User: What chemical problem does this site on the Peptidase M15A C-terminal domain-containing protein from Bacteroidota pose for a minibinder?

Reply: The site mixes lysines, arginines and polar loops with hydrophobic side chains on strands and helices. A binder has to cover the nonpolar patches while finding partners for the polar groups it buries. Every structure here is computed, and every effect comes from comparing modelled interfaces, so nothing is measured.

User: These are the sequences.

Target: MSPVKNGADVKKLVTNKKLSATKCNKGCTIHKLTHSKPYLVPAANKVLNEIAHQFYNRTKSTFTVTSITRTLHDQKSLRKVNVNAKNSVSSHNYGASFDASYIRFNNKRAENPRLENALYNILSDFQKKGKIYFIKESKQRCFHVTVRS

Starting binder: SDDDDEDEEEEAEELAEELEEGGLSPEQRRQNIRRLKAFAMSSMNNMFQYEKMIKFAQAEGDSNPNYKKDLKLLNALRAGAYQNSLEYLKAAQ

A model of the two together, with the target as the first chain:
């Protein structure tokens, strides 16, 4: 999938069923999104919900999604000072990535090593099965998840 | 801060904008510079994580039917993380 250009492109992609609205089950909630859009490619929404389902089943808890799809336009608007960065891309531009906070569980912002490990183990299993790539972004305190084709 | 879960790029842009606009005390300037350097290091770490995934995808080769598509995506993500690190260092100068 090409990078999502702007809000009009999001609307076009939703109309053409190449993006769909992201909805959480009991295993996740979506935090206020200030610079991203709650839309993913359908396959990525499915994987997010599978991860969230397993997380709830194992922990009876909810993790928080803090970032989803960001358009290239949104990214340029954020880069007021670094205008020369227009050629860099984020994984969030492709509609296949989301951030899962590892310090926001059950709508509370607090370190929770038990729940962080549980989420990490689920993500590790999905990566081993070839469903995702994920990295730990220590500064942002999130797992950055990219769903594989 | 309690709302510091925002996108890494948003926080880094605010720090850089504050440095450019002026009005910061010397201590506040040093703090913003320090934070931008931490973002640069984090972006370099992200780049290294994508490099490991690229090596794994290369080793899978044809056993992954999406091999070429995955490599194209991973290479773009690696390049983006590298560029972010350079931009954060430039803003911290």

The binder has three helices and an acidic N-terminal tail. What does the substitution D2→Y in that tail do?

Reply: It is predicted to leave the stability of the complex about unchanged. D2 makes a backbone hydrogen bond to target R104, while the tyrosine finds no lasting partner, so that bond seems dispensable. The starting design remains the running best.

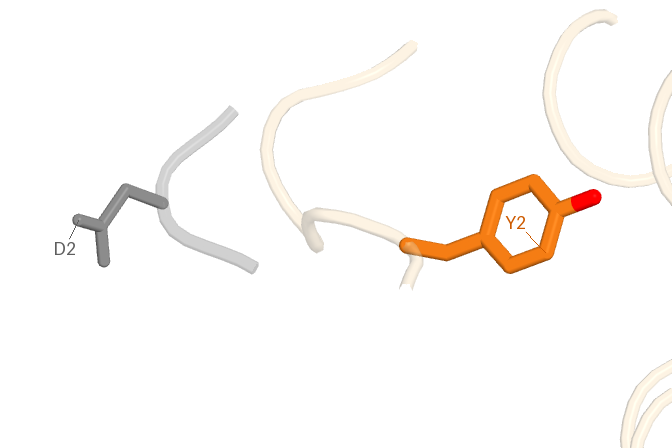
D2→Y, with the old binder overlaid on the new pose and no target residue near enough to draw; close-ups show old side chains in gray, new ones in orange and target residues in blue. In every panel, a dashed line is a polar contact in that particular model; a bond that most other predictions lack is treated as absent in the text.

User: What about N46→S, in helix 2?

Reply: This mutant is predicted to stabilize the complex and becomes the running best. N46 rests against target I135, whereas serine only grazes I135 and E137. Binder L73 and L77 gain contacts with target Y133 and T146, although the salt bridge from binder D7 to target R70 goes. The smaller side chain may let the helices settle closer to the target's strands.

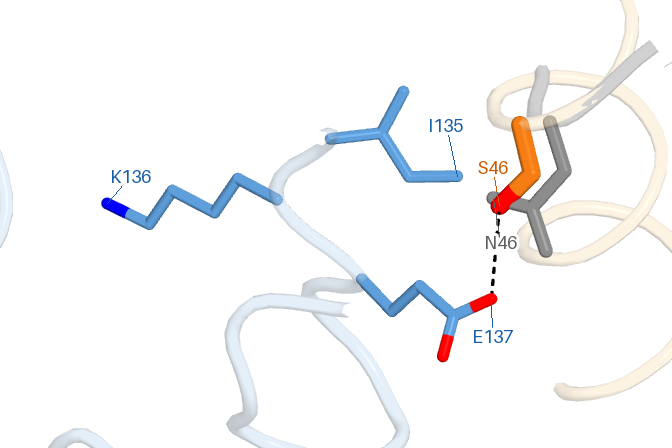
N46→S beside target I135, K136 and E137.

User: And L77→I, in helix 3?

Reply: The prediction is a severe destabilization of the complex. L77 lies against target S91 and T146, but with isoleucine the binder cannot be placed reliably, so its new contacts are unknown. The two residues are isomers, which suggests that shape matters: isoleucine branches nearer the backbone and may fit poorly. Leucine stays.

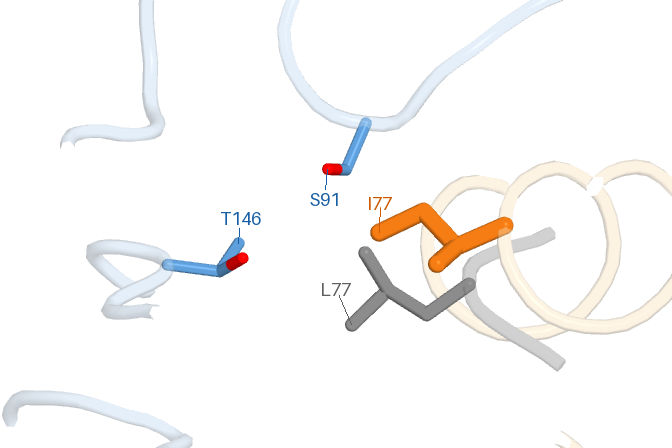
L77→I with target S91 and T146.

User: How does E17→N, in helix 1, fare?

Reply: It is predicted to destabilize the complex greatly and is dropped. E17 has no persistent target contact at this stage. Asparagine hydrogen-bonds to the backbone of target L78 and touches K80, but the binder shifts, separating its D5 from target R104 and its L73 from target Y133. The local gains apparently do not repay that rearrangement.

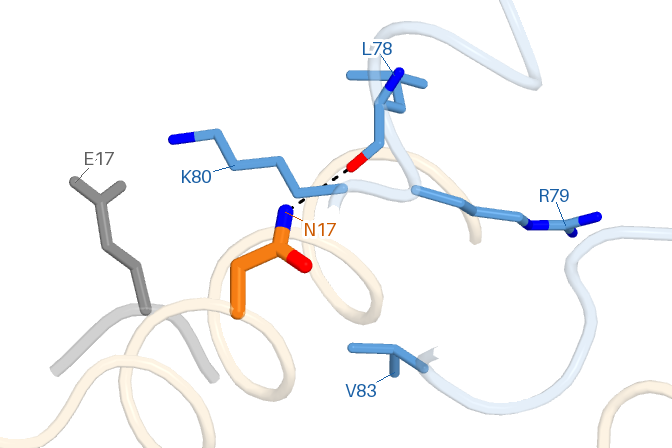
E17→N near target L78, R79, K80 and V83.

User: Suppose E17→S is combined with Q83→L in helix 3?

Reply: Together they are predicted to destabilize the complex, so neither is kept. Position 17 has no regular partner before or after. Leucine gives up the contact Q83 makes with target S88, and binder L77 leaves target T146. Glutamine may suit that polar loop better, but the effects of the two substitutions cannot be separated.

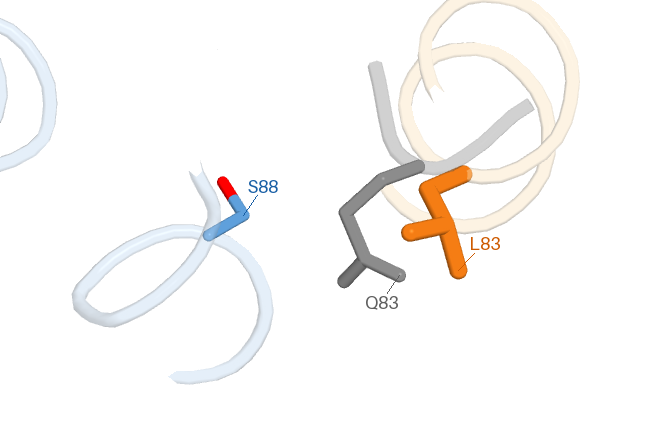
Q83→L with target S88.

User: What happens with E9→P, at the start of helix 1, plus E87→N in helix 3?

Reply: The pair is predicted to stabilize the complex, and both enter the running best. E9 forms a salt bridge with target R70 and touches L78, but also sits near the like-charged D99. Proline only skims R70 and D99. Binder position 87 makes glancing contacts either way, and the pose moves. Proline may relieve repulsion and suit the first turn of a helix, though neither substitution can be credited alone.

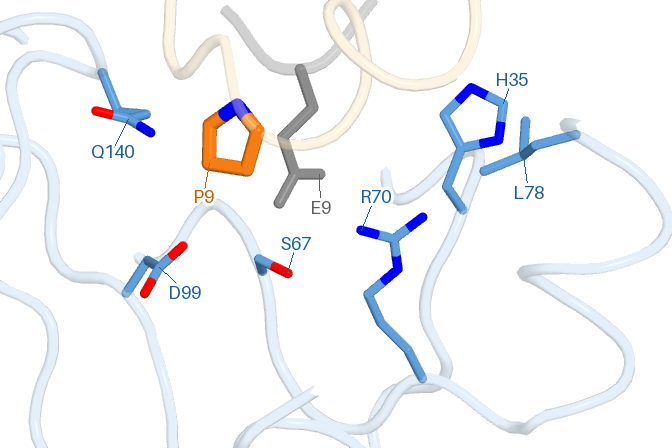
E9→P among target H35, S67, R70, L78, D99 and Q140.

User: What does Q49→K do in helix 2?

Reply: A large destabilization of the complex is predicted, so glutamine is retained. Both side chains lie against target I135 and hydrogen-bond to the backbone of K136, so the local contacts do not explain it. The binder shifts and its S42 loses a hydrogen bond to target Q140. Added positive charge may be unwelcome on this lysine-bearing stretch.

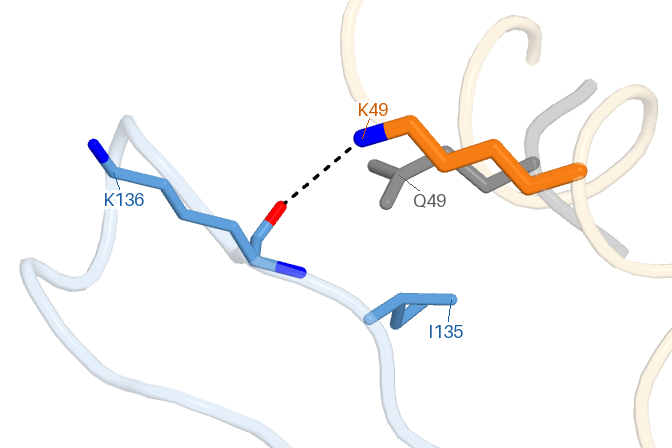
Q49→K beside target I135 and K136.

User: And F39→H in helix 2, together with K69→E in helix 3?

Reply: This mutant is predicted to destabilize the complex and is set aside. F39 covers target K139 and Q140, while histidine reaches only K139. Position 69 loses its faint contact with target S149, and as the pose moves, binder S42 parts from target Q140. The smaller, more polar ring may cover that loop less well, but either substitution could be responsible.

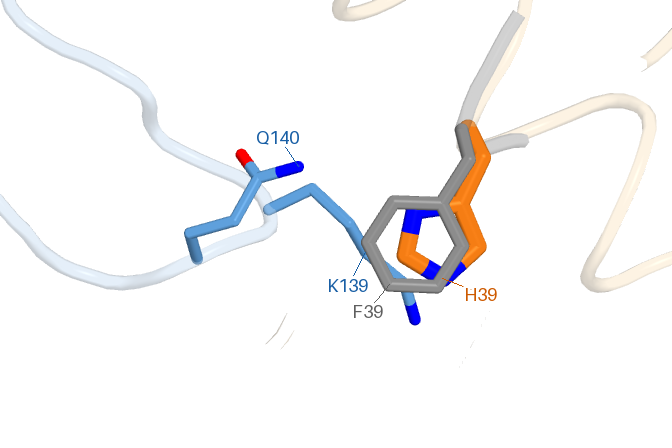
F39→H with target K139 and Q140.

User: What about E8→A, just before helix 1?

Reply: Alanine here is predicted to stabilize the complex, making this the running best. Neither residue holds a target contact, so the effect looks indirect. Binder D4 gains a backbone hydrogen bond to target R109, and binder E13 now meets target H35 and Q75. Removing a charge from a crowded acidic stretch may help helix 1 seat itself.

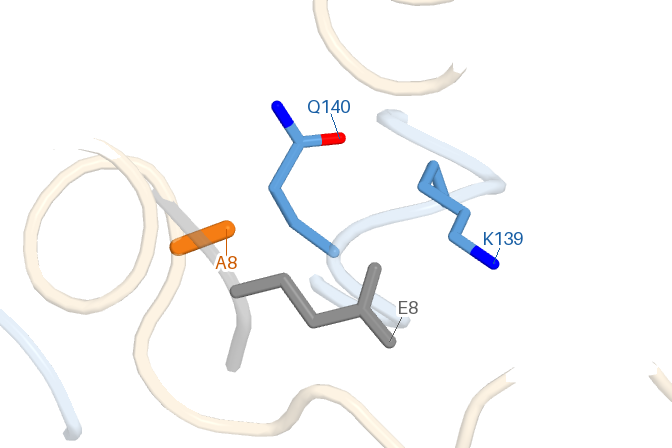
E8→A with target K139 and Q140.

User: How does E13→A, in helix 1, turn out?

Reply: It is predicted to destabilize the complex sharply, and E13 stays. The glutamate nestles against target H35, Q75, S77 and L78, hydrogen-bonding to the S77 side chain and the backbone of K76, S77 and L78. A carboxylate is well suited to accepting such bonds, which alanine's methyl group cannot do. The binder slides, leaving A13 against target K80 and V81.

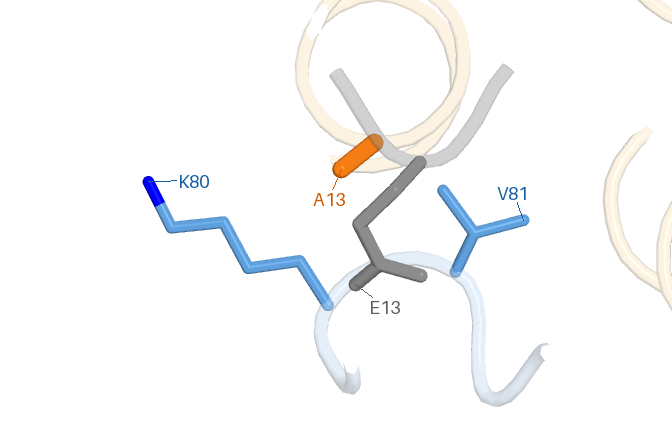
E13→A with target K80 and V81, the old binder overlaid on the new pose.

User: What if D3→E in the tail accompanies E17→L?

Reply: The combination is predicted to destabilize the complex and is not carried forward. Position 3 stays unengaged. In the running best, E17 hydrogen-bonds to target H35; leucine cannot, and meets target V81 in a shifted pose where binder E13 leaves target H35 and Q75. Position 17 is the likelier cause, though this pair cannot establish that.

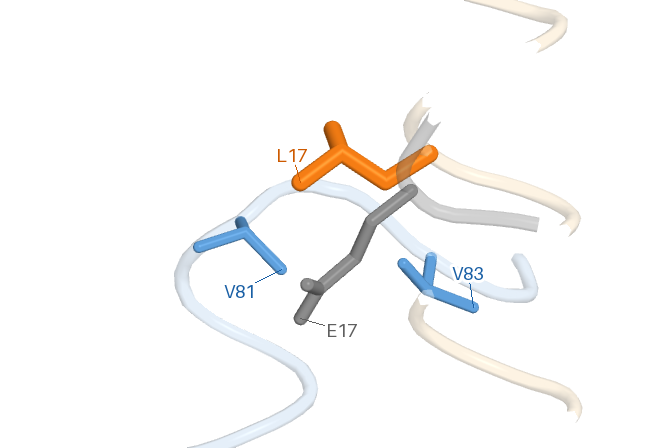
E17→L with target V81 and V83, the old binder overlaid on the new pose.

User: And E13→A paired with K90→Q in helix 3?

Reply: These are predicted to destabilize the complex, and both are discarded. E13's hydrogen bonds vanish again, with alanine just brushing target L78, K80 and V81. Glutamine also loses K90's contact with target V81. The setback is smaller than with E13→A alone, perhaps because this pose lets binder E17 form a salt bridge with target K80.

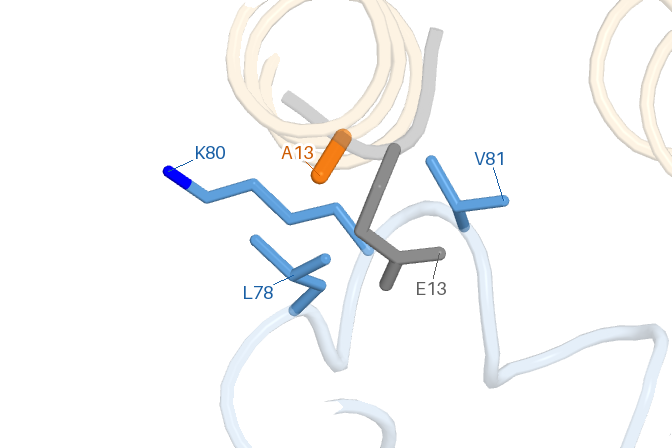
E13→A near target L78, K80 and V81, the old binder overlaid on the new pose.

User: What follows from P9→D with A38→I in helix 2?

Reply: The complex is predicted to be strongly destabilized, so the running best stands. Where proline only skims the surface, aspartate forms a salt bridge with target R70 and touches L78, much as E9 does. Isoleucine loses A38's contact with target K139, and binder E13 moves off target H35 and Q75. An acid at position 9 may draw helix 1 out of place, but the bulkier residue at 38 could equally be at fault.

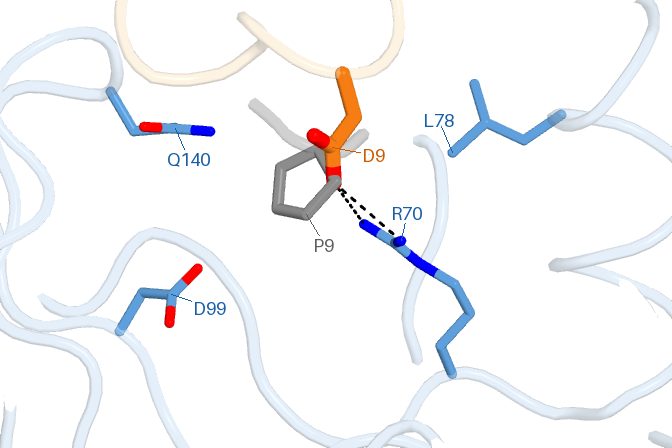
P9→D with target R70, L78, D99 and Q140.

User: How about N32→Y and M53→H, both in helix 2?

Reply: This mutant is predicted to destabilize the complex heavily and is not adopted. Position 32 has no settled target contact in either form. M53 leans on target Y133; histidine does too and adds a hydrogen bond to the F134 backbone, but the binder docks differently. Flexible, nonpolar methionine may suit this patch better, although the tyrosine's share is unknown.

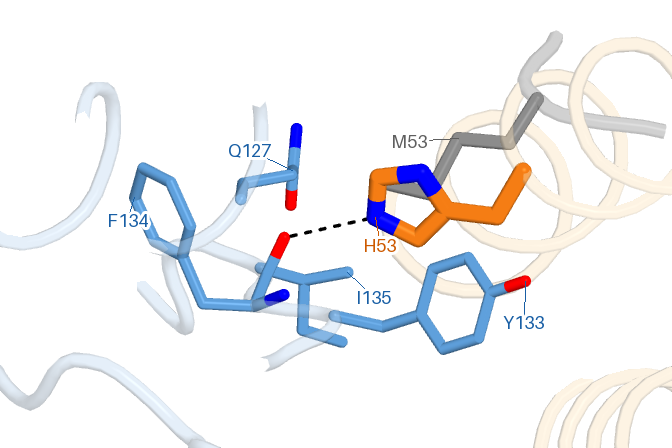
M53→H beside target Q127, Y133, F134 and I135.

User: And L74→W with Y88→H, both in helix 3?

Reply: They are predicted to destabilize the complex drastically, and neither is kept. L74 contacts target Y133 and Y88 contacts target L78, while the mutant yields no trustworthy arrangement to inspect. Tryptophan might crowd the first spot, or histidine might offer too little nonpolar surface at the second.

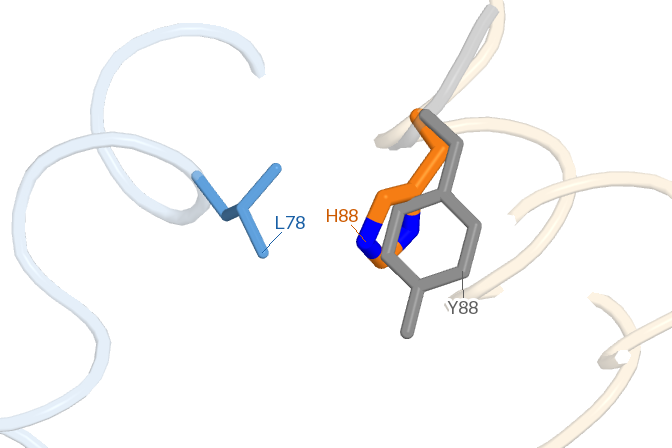
Y88→H with target L78, the mutant overlaid on the earlier design's pose.

User: What does A57→L do in helix 2?

Reply: Leucine is predicted to destabilize the complex greatly, so alanine remains. Neither engages the target, and direct contacts give no explanation. The pose shifts, and binder E13 loses its hold on target H35, Q75 and the S77 backbone. Extra bulk may disturb how the binder's own helices fit together.

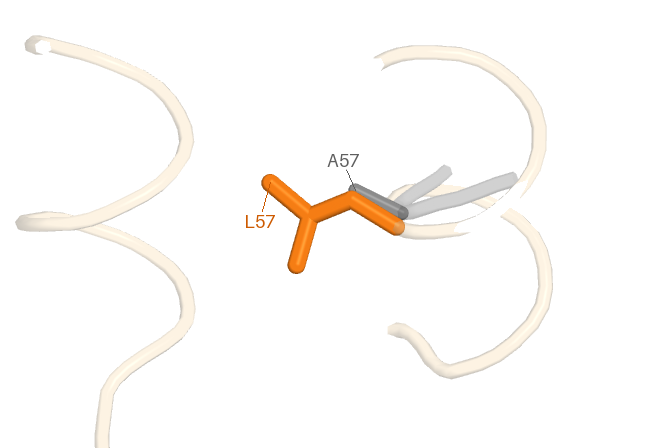
A57→L, with no target residue near enough to draw.

User: What about E17→L by itself?

Reply: Alone it is also predicted to destabilize the complex and is dropped, so D3→E is not needed for a loss. Leucine trades the hydrogen bond with target H35 for contact with K80, and binder E13 again leaves target H35 and Q75. Asparagine fares poorly even before that bond appears, so glutamate's charge or reach may help position helix 1 more generally.

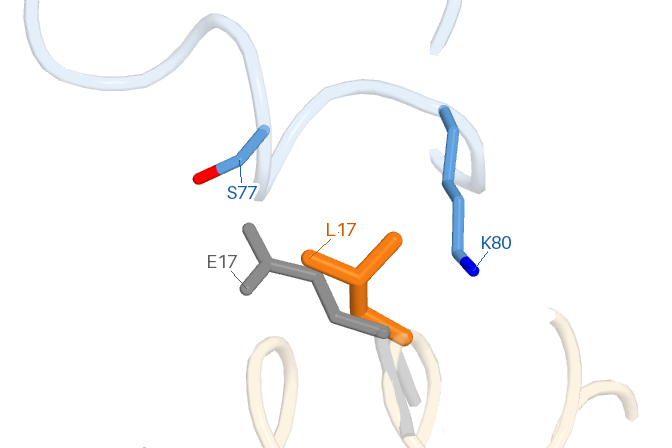
E17→L with target S77 and K80, the old binder overlaid on the new pose.

User: And D4→T, in the tail?

Reply: The predicted effect is to destabilize the complex, and D4 is retained. Its backbone hydrogen bond to target R109 disappears, with no replacement from threonine. Binder E13 and E17 also lose target H35, and binder A38 loses target K139. Threonine could make the same backbone bond, so aspartate may act by steering the tail toward a positive surface.

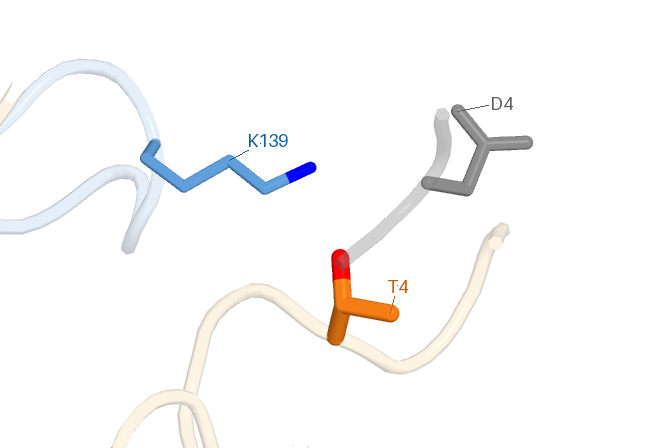
D4→T with target K139, the old binder overlaid on the new pose.

User: Which design is best overall?

Reply: The one carrying E8→A, E9→P, N46→S and E87→N. Its complex is predicted to be far more stable than the starting one, with a confidently modelled interface.

Final binder: SDDDDEDAPEEAEELAEELEEGGLSPEQRRQNIRRLKAFAMSSMNSMFQYEKMIKFAQAEGDSNPNYKKDLKLLNALRAGAYQNSLNYLKAAQ

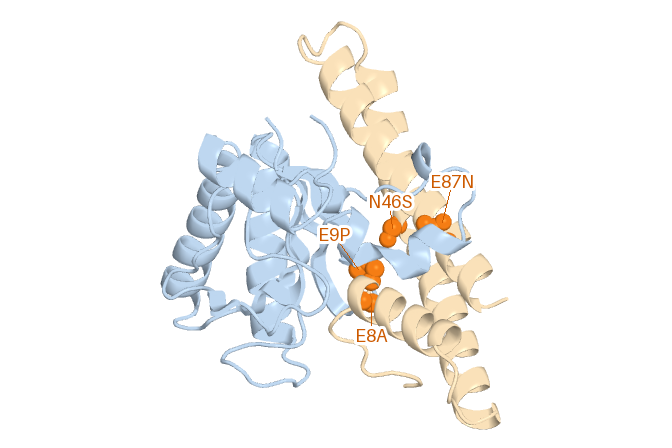
The final complex, with the target in pale blue, the binder in pale orange and side chains that differ from the start as orange spheres.

User: What does this target want from a binder?

Reply: The predictions favor a polar anchor in helix 1: glutamate at binder position 13, hydrogen-bonded to target K76 through L78, supported by glutamate at 17 beside target H35 and aspartate at 4 near target R109.

Along the target's strands, they favor small serine at binder position 46, which hydrogen-bonds to target E137 in the final model, neutral glutamine at 49 against target I135, and leucine at 77 against target T146. Binder M53 and L74 meet target Y133, F39 meets target K139, and Y88 meets target L78. These look worth keeping, though each is tested only in a pair.

Alanine is favored at binder position 8, and proline at 9 together with asparagine at 87. The predictions argue against alanine at 13, asparagine or leucine at 17, threonine at 4, lysine at 49, isoleucine at 77 and leucine at 57. They also caution against pursuing a single new hydrogen bond or salt bridge when it comes with displacement of the rest of the interface.